The target is a sigma-70 family RNA polymerase sigma factor from Actinomycetes, and the binder is a nanobody. Both the structures and the judgements of binding drawn from their interfaces are computed; nothing here is measured. Residues are numbered sequentially along each chain.

Target sequence: MESPDELTRLALAARDGRDPWAVEDFVRAVQGDVWRLCAHLGDADRADDLAQDCFVRVLRSLRSFRGDAPVRPWLFTIVRRVVADDIRARQRRRREPVAPAAAV

Starting nanobody, the first current lead: QVQLQESGGGLVQPGGSLRLSCAASGRTFGTLAMGWFRQAPGKGREFVASIDIVEDTIDYTDSVKGRFTISRDNAKNTMYLQMNNLKPEDTATYYCARGSGTTDLRPAENYPSWGQGTQVTVSS

In silico complex, binder last:
Amino acid sequence: MESPDELTRLALAARDGRDPWAVEDFVRAVQGDVWRLCAHLGDADRADDLAQDCFVRVLRSLRSFRGDAPVRPWLFTIVRRVVADDIRARQRRRREPVAPAAAV
Amino acid sequence: QVQLQESGGGLVQPGGSLRLSCAASGRTFGTLAMGWFRQAPGKGREFVASIDIVEDTIDYTDSVKGRFTISRDNAKNTMYLQMNNLKPEDTATYYCARGSGTTDLRPAENYPSWGQGTQVTVSS
Repeated sequence: MESPDELTRLALAARDGRDPWAVEDFVRAVQGDVWRLCAHLGDADRADDLAQDCFVRVLRSLRSFRGDAPVRPWLFTIVRRVVADDIRARQRRRREPVAPAAAV
Repeated sequence: QVQLQESGGGLVQPGGSLRLSCAASGRTFGTLAMGWFRQAPGKGREFVASIDIVEDTIDYTDSVKGRFTISRDNAKNTMYLQMNNLKPEDTATYYCARGSGTTDLRPAENYPSWGQGTQVTVSS
């Protein structure tokens, strides 16, 4: 039997898009690792938001996942890119004038 | 594990308005779809509205179009259903649901996580 790992098989089932339980199972299988990588590369305060952005990006990208290589390296490449984009976006905001706080 | 709690139900007169809230708590990331369903006594759960978070699209059942508005506040992990021009036919227990994005968000069986429900009663 050609034995793609269980995670890769789950990702392919999730890509098919007909079984919402396959998508839920895929997310559940990787959510801890995704969160921890977001916290490590970014920070813990933003890890929940980053992980959510990662999952939205991952699910959008699954339709182009070919399944001829393991899914985990592919997944983590997306996570690293999401975090890098966030850091770059936050650095741009620090250079812009901050709107005055509404004094009431 | 995510937990969902609806609020905002109550008794209103026909033509009135209510705003339902669905607060998510626990491990909230990985939410890819959310929906509102309703159930009148003796009937099955009926689709009302959905947000597909992956595709950034919204869907409504025909009987609520133009009257109901679904929305989300990501900072508060809360989904809303603004219900205007309420009719006696809208009387039901309203449930929020959370799950994975799919091509069909209308069947209730496609949502693995549910709230406990909030009662909406529209009476003359």

Mutant 1: T102E

The mutation T102E, in CDR3, is expected to reduce affinity strongly, so the current lead is kept. In the lead, T102 makes only light contact with the target's G17 and P20. With E102, the model no longer places the residue reliably against the target. A plausible reason is that a larger, charged side chain is harder to accommodate beside P20 than a small, neutral threonine.

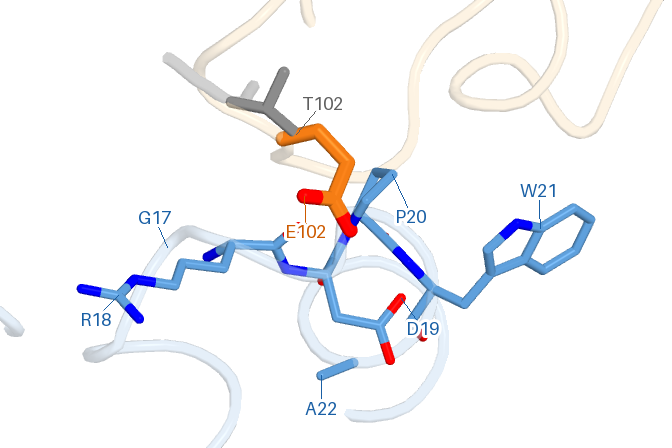
T102E near target residues G17, D19, P20 and W21, with the old side chain gray, the new one orange and the target blue, the mutant being laid onto the earlier pose. Dashes in these pictures mark polar contacts in a single prediction; the description keeps to bonds found in a majority of the models.

Mutant 2: G99L

G99L, also in CDR3, is expected to reduce affinity, and the current lead does not change. G99 lies lightly against the target's E24, and L99 does no more than that. Meanwhile the neighbouring S100 loses its contact with V23. The added bulk is nonpolar and faces an acidic residue, which probably offers it little in return.

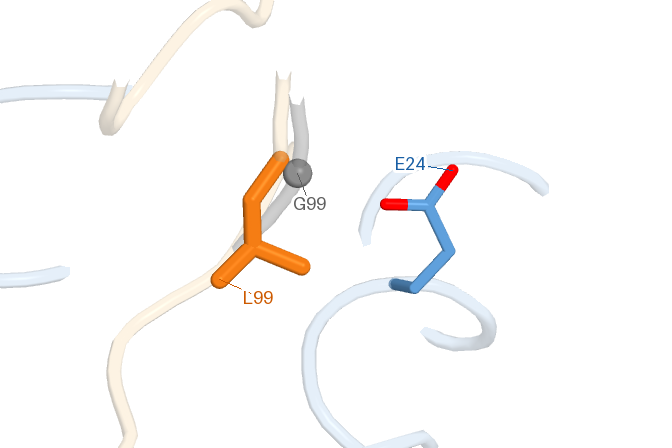
G99L beside E24 of the target.

Mutant 3: R27D and I53F

Together, R27D in CDR1 and I53F in CDR2 are expected to reduce affinity strongly; neither is carried forward. In the current lead, R27 rests against the target's Q31, while I53 lightly meets Q52, V56 and R60. Neither D27 nor F53 has a dependable position in the model. R27D reverses a charge and I53F adds an aromatic ring, but the pair cannot show which mutation does the damage.

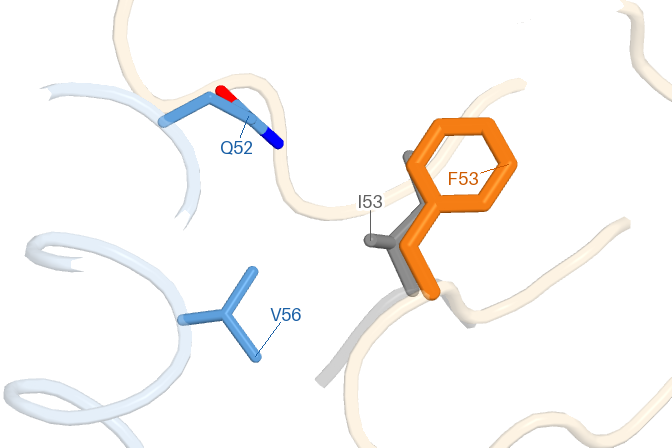
I53F near target residues Q52 and V56, with the mutant laid onto the earlier pose.

Mutant 4: I53L and E109T

Combining I53L in CDR2 with E109T in CDR3 is expected to leave affinity essentially unchanged, and the current lead stays in place. L53 keeps the light contacts that I53 has with Q52, V56 and R60 of the target. T109, like E109, just meets W21. Leucine and isoleucine are similar in size and both nonpolar, which may be why the exchange at 53 is tolerated.

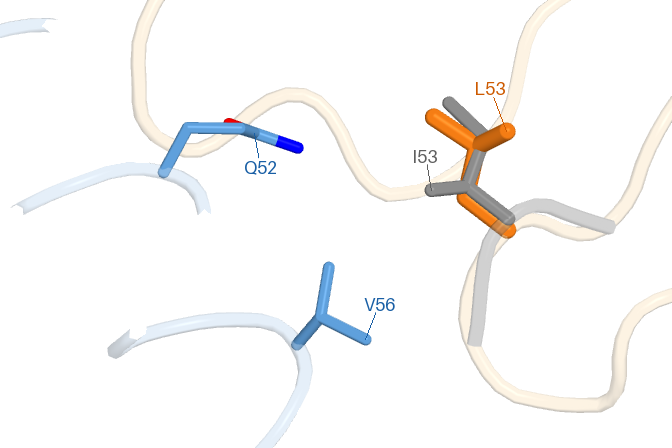
I53L near target residues Q52 and V56.

Mutant 5: R27S

A strong reduction in affinity is expected from R27S alone, in CDR1, so R27 remains in the current lead. The arginine lies along the target's Q31, whereas S27 only grazes it. Further away, S100 in CDR3 loses both its hydrogen bond to E24 and its packing there. Serine is short and uncharged, so it probably cannot replace the reach or the positive charge of arginine.

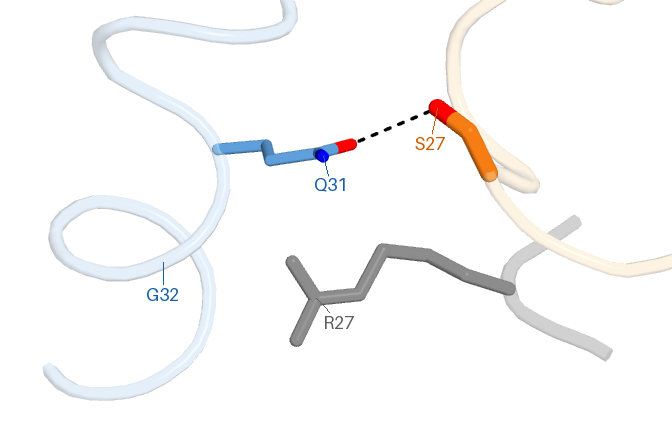
R27S near target residues Q31 and G32.

Mutant 6: G101W

The CDR3 mutation G101W is expected to reduce affinity strongly, and the current lead is retained. G101 sits close to the target's V23 with only slight contact. W101 has no reliably modelled place at the interface. Although tryptophan could in principle pair with a nonpolar valine, its bulk is probably too great for a position occupied by the smallest residue.

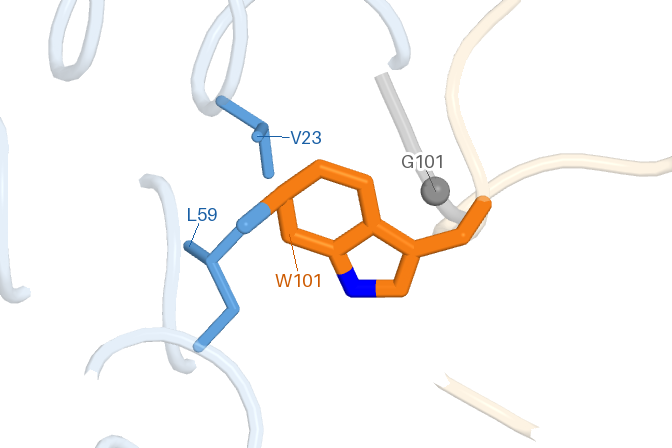
G101W near target residues V23 and L59.

Mutant 7: L32I and V54T

L32I in CDR1 and V54T in CDR2 are jointly expected to reduce affinity strongly, leaving the current lead as it is. L32 packs against the target's F55, V56 and L59, and I32 loses F55. V54 packs against L59 and R60, with a backbone hydrogen bond to R60; T54 keeps both interactions with R60 but loses L59. Both changes trim nonpolar contact, though their separate shares are unknown here.

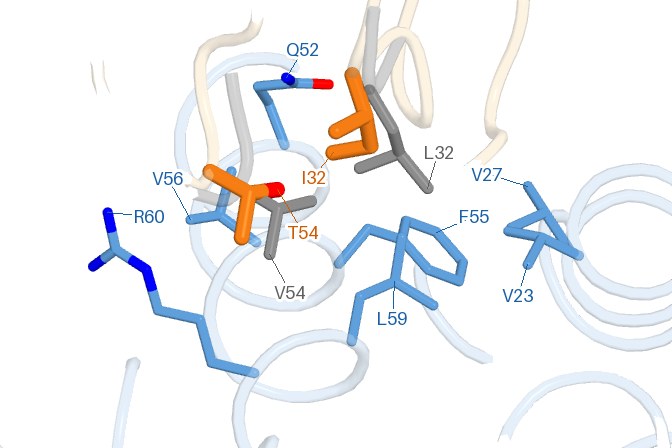
L32I and V54T near target residues F55, V56, L59 and R60.

Mutant 8: L32I

Tested alone, L32I is still expected to reduce affinity strongly, and L32 stays in the current lead. This time I32 keeps only L59 of the three target residues that L32 contacts. S100 loses its hydrogen bond to E24, while T102 gains contact with V23. Isoleucine is as nonpolar as leucine but branches closer to the backbone, so shape rather than polarity is the likely problem. This mutation alone is enough for a large predicted loss, although V54T may add to it in the pair.

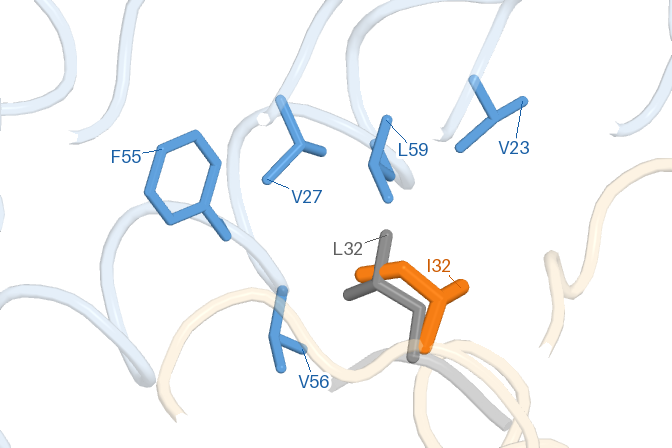
L32I near target residues F55, V56 and L59.

Mutant 9: G30Q and V54D

With G30Q in CDR1 and V54D in CDR2, affinity is expected to be strongly reduced, and the current lead again stands. G30 contributes a backbone hydrogen bond to the target's Q52, and V54 offers nonpolar contact to L59 along with its interactions with R60. Neither replacement is placed with confidence. An acidic side chain suits L59 poorly, which may matter, but the effect of G30Q cannot be separated from it.

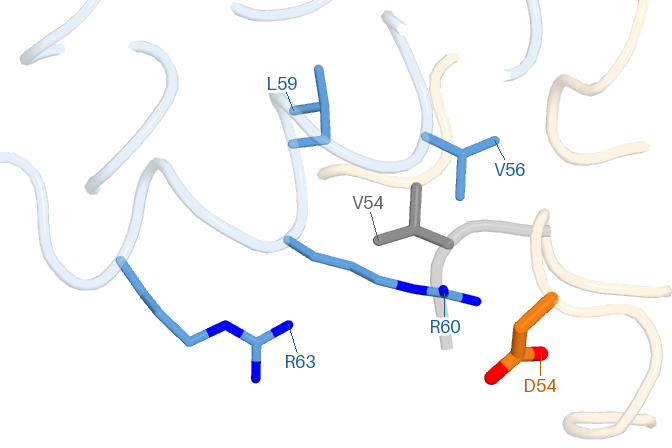
V54D near target residues V56, L59, R60 and R63, with the mutant laid onto the earlier pose.

Mutant 10: E55D

E55D, in CDR2, is expected to reduce affinity, so the current lead keeps its glutamate. E55 forms a salt bridge with the target's R63, and D55 has no lasting contact with the target. The charge is the same but the side chain is shorter, so reduced reach probably explains the missing salt bridge. How much of the predicted loss follows from that one interaction is less certain.

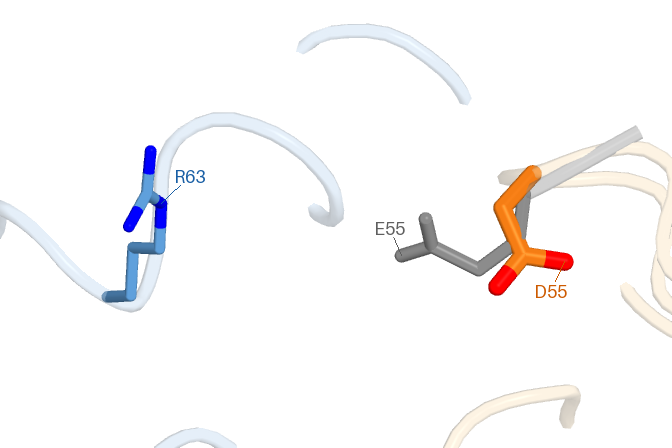
E55D near R63 of the target.

Mutant 11: G101R

Replacing the CDR3 glycine in G101R is expected to reduce affinity, and the current lead is unchanged. R101 gains a real contact with the target's P20, where G101 has only a slight one with V23. In exchange, S100 loses its packing on V23. The long, charged side chain may disturb its neighbour more than its own new contact repays.

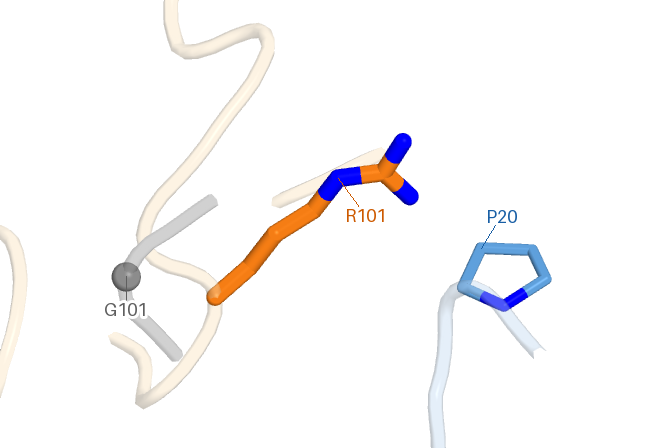
G101R near P20 of the target.

Mutant 12: F29L and T103K

F29L in CDR1, together with T103K in CDR3, is expected to reduce affinity strongly; both are set aside. F29 reaches the target's Q31, W35, D48, A51, Q52 and F55, whereas L29 loses W35 and D48. K103 touches G17 as lightly as T103 does. R27 also leaves Q31 and comes near R28, a target residue of like charge. Leucine lacks the aromatic ring that can cover this broad surface, a likely contributor, though the share of T103K remains open.

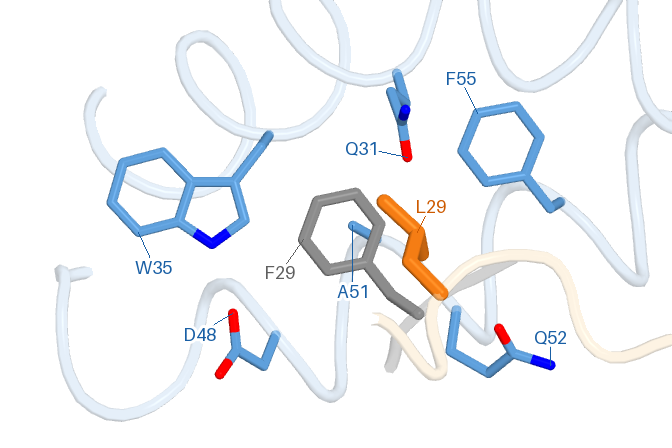
F29L near target residues Q31, W35, D48, A51, Q52 and F55.

Mutant 13: G30T and E55R

The pair G30T, in CDR1, and E55R, in CDR2, is expected to enhance affinity, and both mutations enter the current lead. T30 packs against the target's V27 and Q31, replacing the backbone hydrogen bond from G30 to Q52. R55 has no lasting target contact, so the salt bridge from E55 to R63 is gone. Threonine supplies a small side chain where glycine has none, which may account for the gain. The salt bridge therefore appears dispensable in this combination, but what E55R does by itself is unknown.

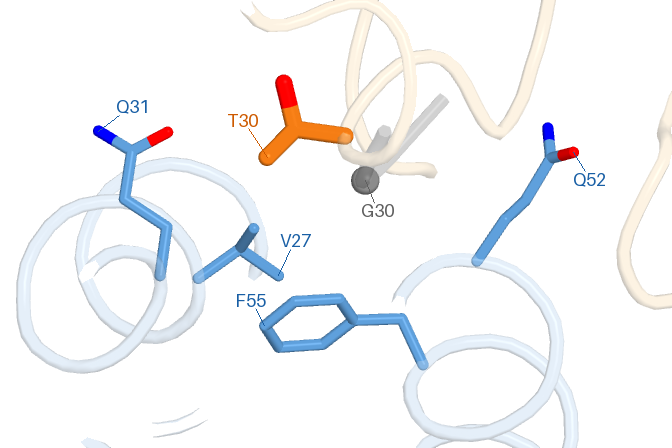
G30T near target residues V27, Q31, Q52 and F55.

Mutant 14: Y111W

Y111W, in CDR3, is expected to enhance affinity further, and W111 joins T30 and R55 in the current lead. At the position itself little changes: W111 meets the target's W21 as lightly as Y111 does. The differences lie elsewhere. I53 in CDR2 now packs against Q52 and V56 and makes a backbone hydrogen bond to R60, while T31 loses its backbone hydrogen bond to Q52. The contacts do not show how a mutation at 111 leads to these changes.

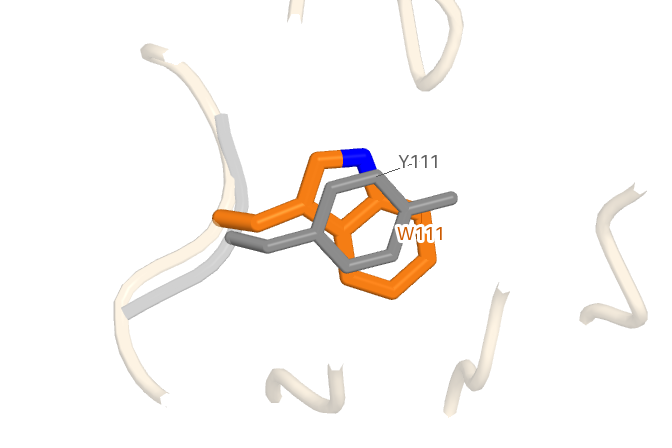
Y111W, with no target residue close enough to be drawn.

Mutant 15: L32K

The CDR1 mutation L32K is expected to reduce affinity strongly, and the current lead retains leucine. In this lead, L32 packs against the target's F55 and L59. K32 has no trustworthy placement in the model. A positively charged side chain is a poor match for these nonpolar neighbours, which is the likely reason.

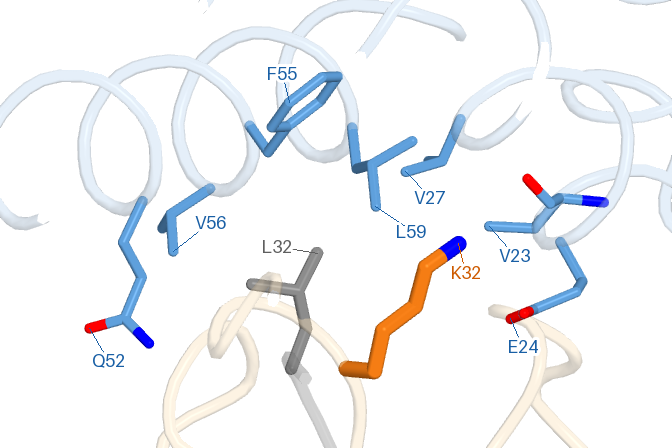
L32K near target residues V27, F55, V56 and L59, with the mutant laid onto the earlier pose.

Mutant 16: T30I and S100A

T30I in CDR1 and S100A in CDR3 are together expected to reduce affinity, so neither is adopted. I30 keeps V27 of the target and gains A51 and F55, but loses Q31. A100 retains its packing and its backbone hydrogen bond to E24, yet lacks the serine side chain's hydrogen bond to that residue. T31 and L32 gain contacts with Q52 and V56, while R27 loses Q31 and F29 loses Q31 and W35. The lost polar group and the disturbed CDR1 may both contribute.

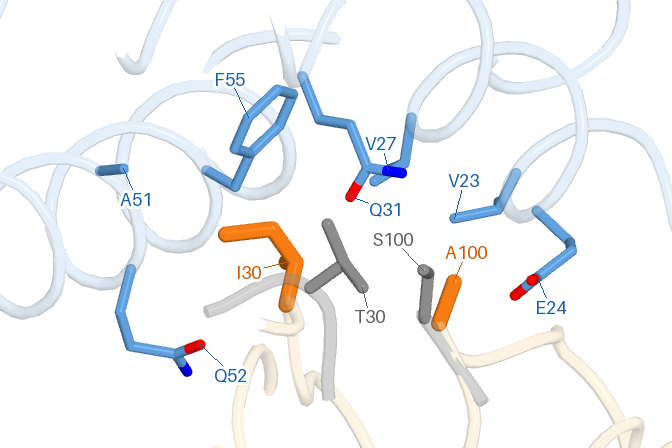
T30I and S100A near target residues V23, E24, V27, Q31, A51 and F55.

Mutant 17: F29W and G101T

F29W in CDR1 plus G101T in CDR3 is expected to leave affinity nearly unaltered, and the current lead is kept. W29 still covers the target's W35, D48, A51, Q52 and F55, and its side chain hydrogen-bonds to the backbone of Q31. T101 lightly touches P20 as well as V23. T31 regains its backbone hydrogen bond to Q52, but L32 loses L59 and D56 loses a salt bridge with R60. Tryptophan preserves aromatic character at 29, which may help to balance these losses.

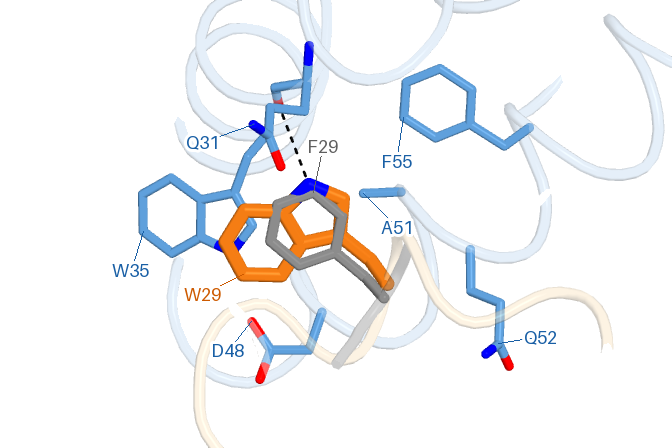
F29W near target residues Q31, W35, D48, A51, Q52 and F55.

Mutant 18: R27Y and V54M

R27Y in CDR1 and V54M in CDR2 are expected to reduce affinity strongly as a pair, and the current lead remains. Their own contacts look sound: Y27 still packs against the target's Q31, and M54 keeps L59 and the backbone hydrogen bond to R60 while adding packing there. L32 also gains V56. However, I53 loses its packing on Q52 and V56, and D56 loses its salt bridge with R60. Loss of the positive charge at 27 may matter, but the pair leaves this unresolved.

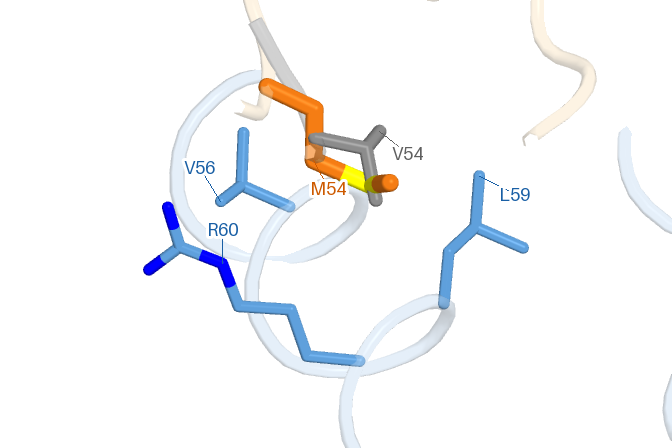
V54M near target residues V56, L59 and R60.

Mutant 19: T30Y

T30Y, a single mutation in CDR1, is expected to reduce affinity strongly, and T30 stays in the current lead. Y30 gains A51, Q52 and F55 of the target and keeps Q31, but gives up V27. R27 forms a salt bridge with D48, T31 regains its hydrogen bond to Q52, and L32 adds V56. Against this, R27 loses Q31, and F29 loses Q31 and W35. The larger ring probably crowds its neighbours, so additional contacts do not guarantee a better predicted interface.

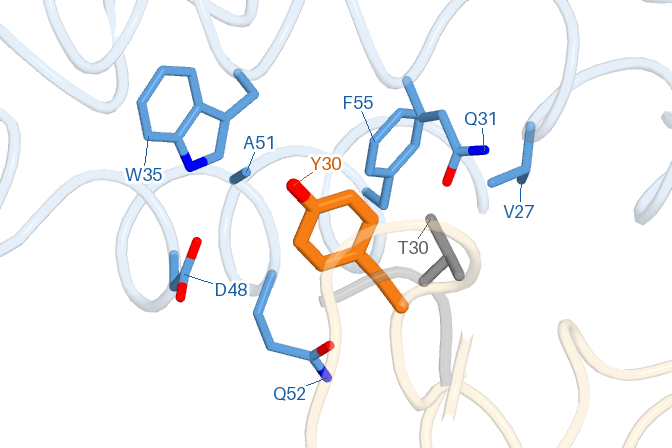
T30Y near target residues V27, Q31, W35, A51, Q52 and F55.

The final design

The best design overall is mutant 14, which carries G30T, E55R and Y111W. Its affinity is predicted to be much higher than that of the starting nanobody, and its interface is modelled with confidence.

Final nanobody: QVQLQESGGGLVQPGGSLRLSCAASGRTFTTLAMGWFRQAPGKGREFVASIDIVRDTIDYTDSVKGRFTISRDNAKNTMYLQMNNLKPEDTATYYCARGSGTTDLRPAENWPSWGQGTQVTVSS

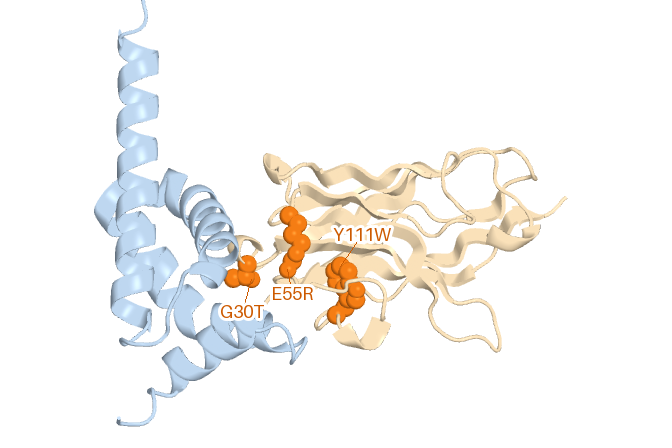
The whole final complex, with the target pale blue, the nanobody pale orange and the side chains that differ from the start shown as orange spheres.

What this target wants from a binder

The predictions favor a CDR1 that lays a mostly nonpolar surface across the target's helices. Position 29 wants a broad aromatic side chain: phenylalanine serves well, and tryptophan appears tolerable in a pair. Position 32 wants leucine specifically, since isoleucine and lysine both fare much worse. Position 27 favors arginine; serine alone is costly, while aspartate and tyrosine fail only in pairs. At position 30, threonine is the best choice seen, tyrosine is too large, and isoleucine is doubtful because it was tried alongside S100A.

In CDR2, a nonpolar residue at 53 suits Q52 and V56, with leucine apparently acceptable. Valine at 54 fits L59 and R60, but its alternatives were never tested alone. At 55, aspartate is unfavorable in the starting design, yet arginine is accepted alongside G30T, so a salt bridge to R63 is not essential.

In CDR3, S100 supports contact with V23 and E24, although its hydrogen-bonding side chain was removed only in a pair. Glycine is preferred at 99 over leucine, and at 101 over tryptophan or arginine, while threonine at 101 is tolerated with F29W. A small, neutral residue suits 102 better than glutamate, and tryptophan is favored at 111 for reasons the contacts leave unclear. Above all, the predictions advise against placing charge at position 32 or bulk at the tight CDR3 glycines, and against judging a mutation by its own new contacts while ignoring those its neighbours lose.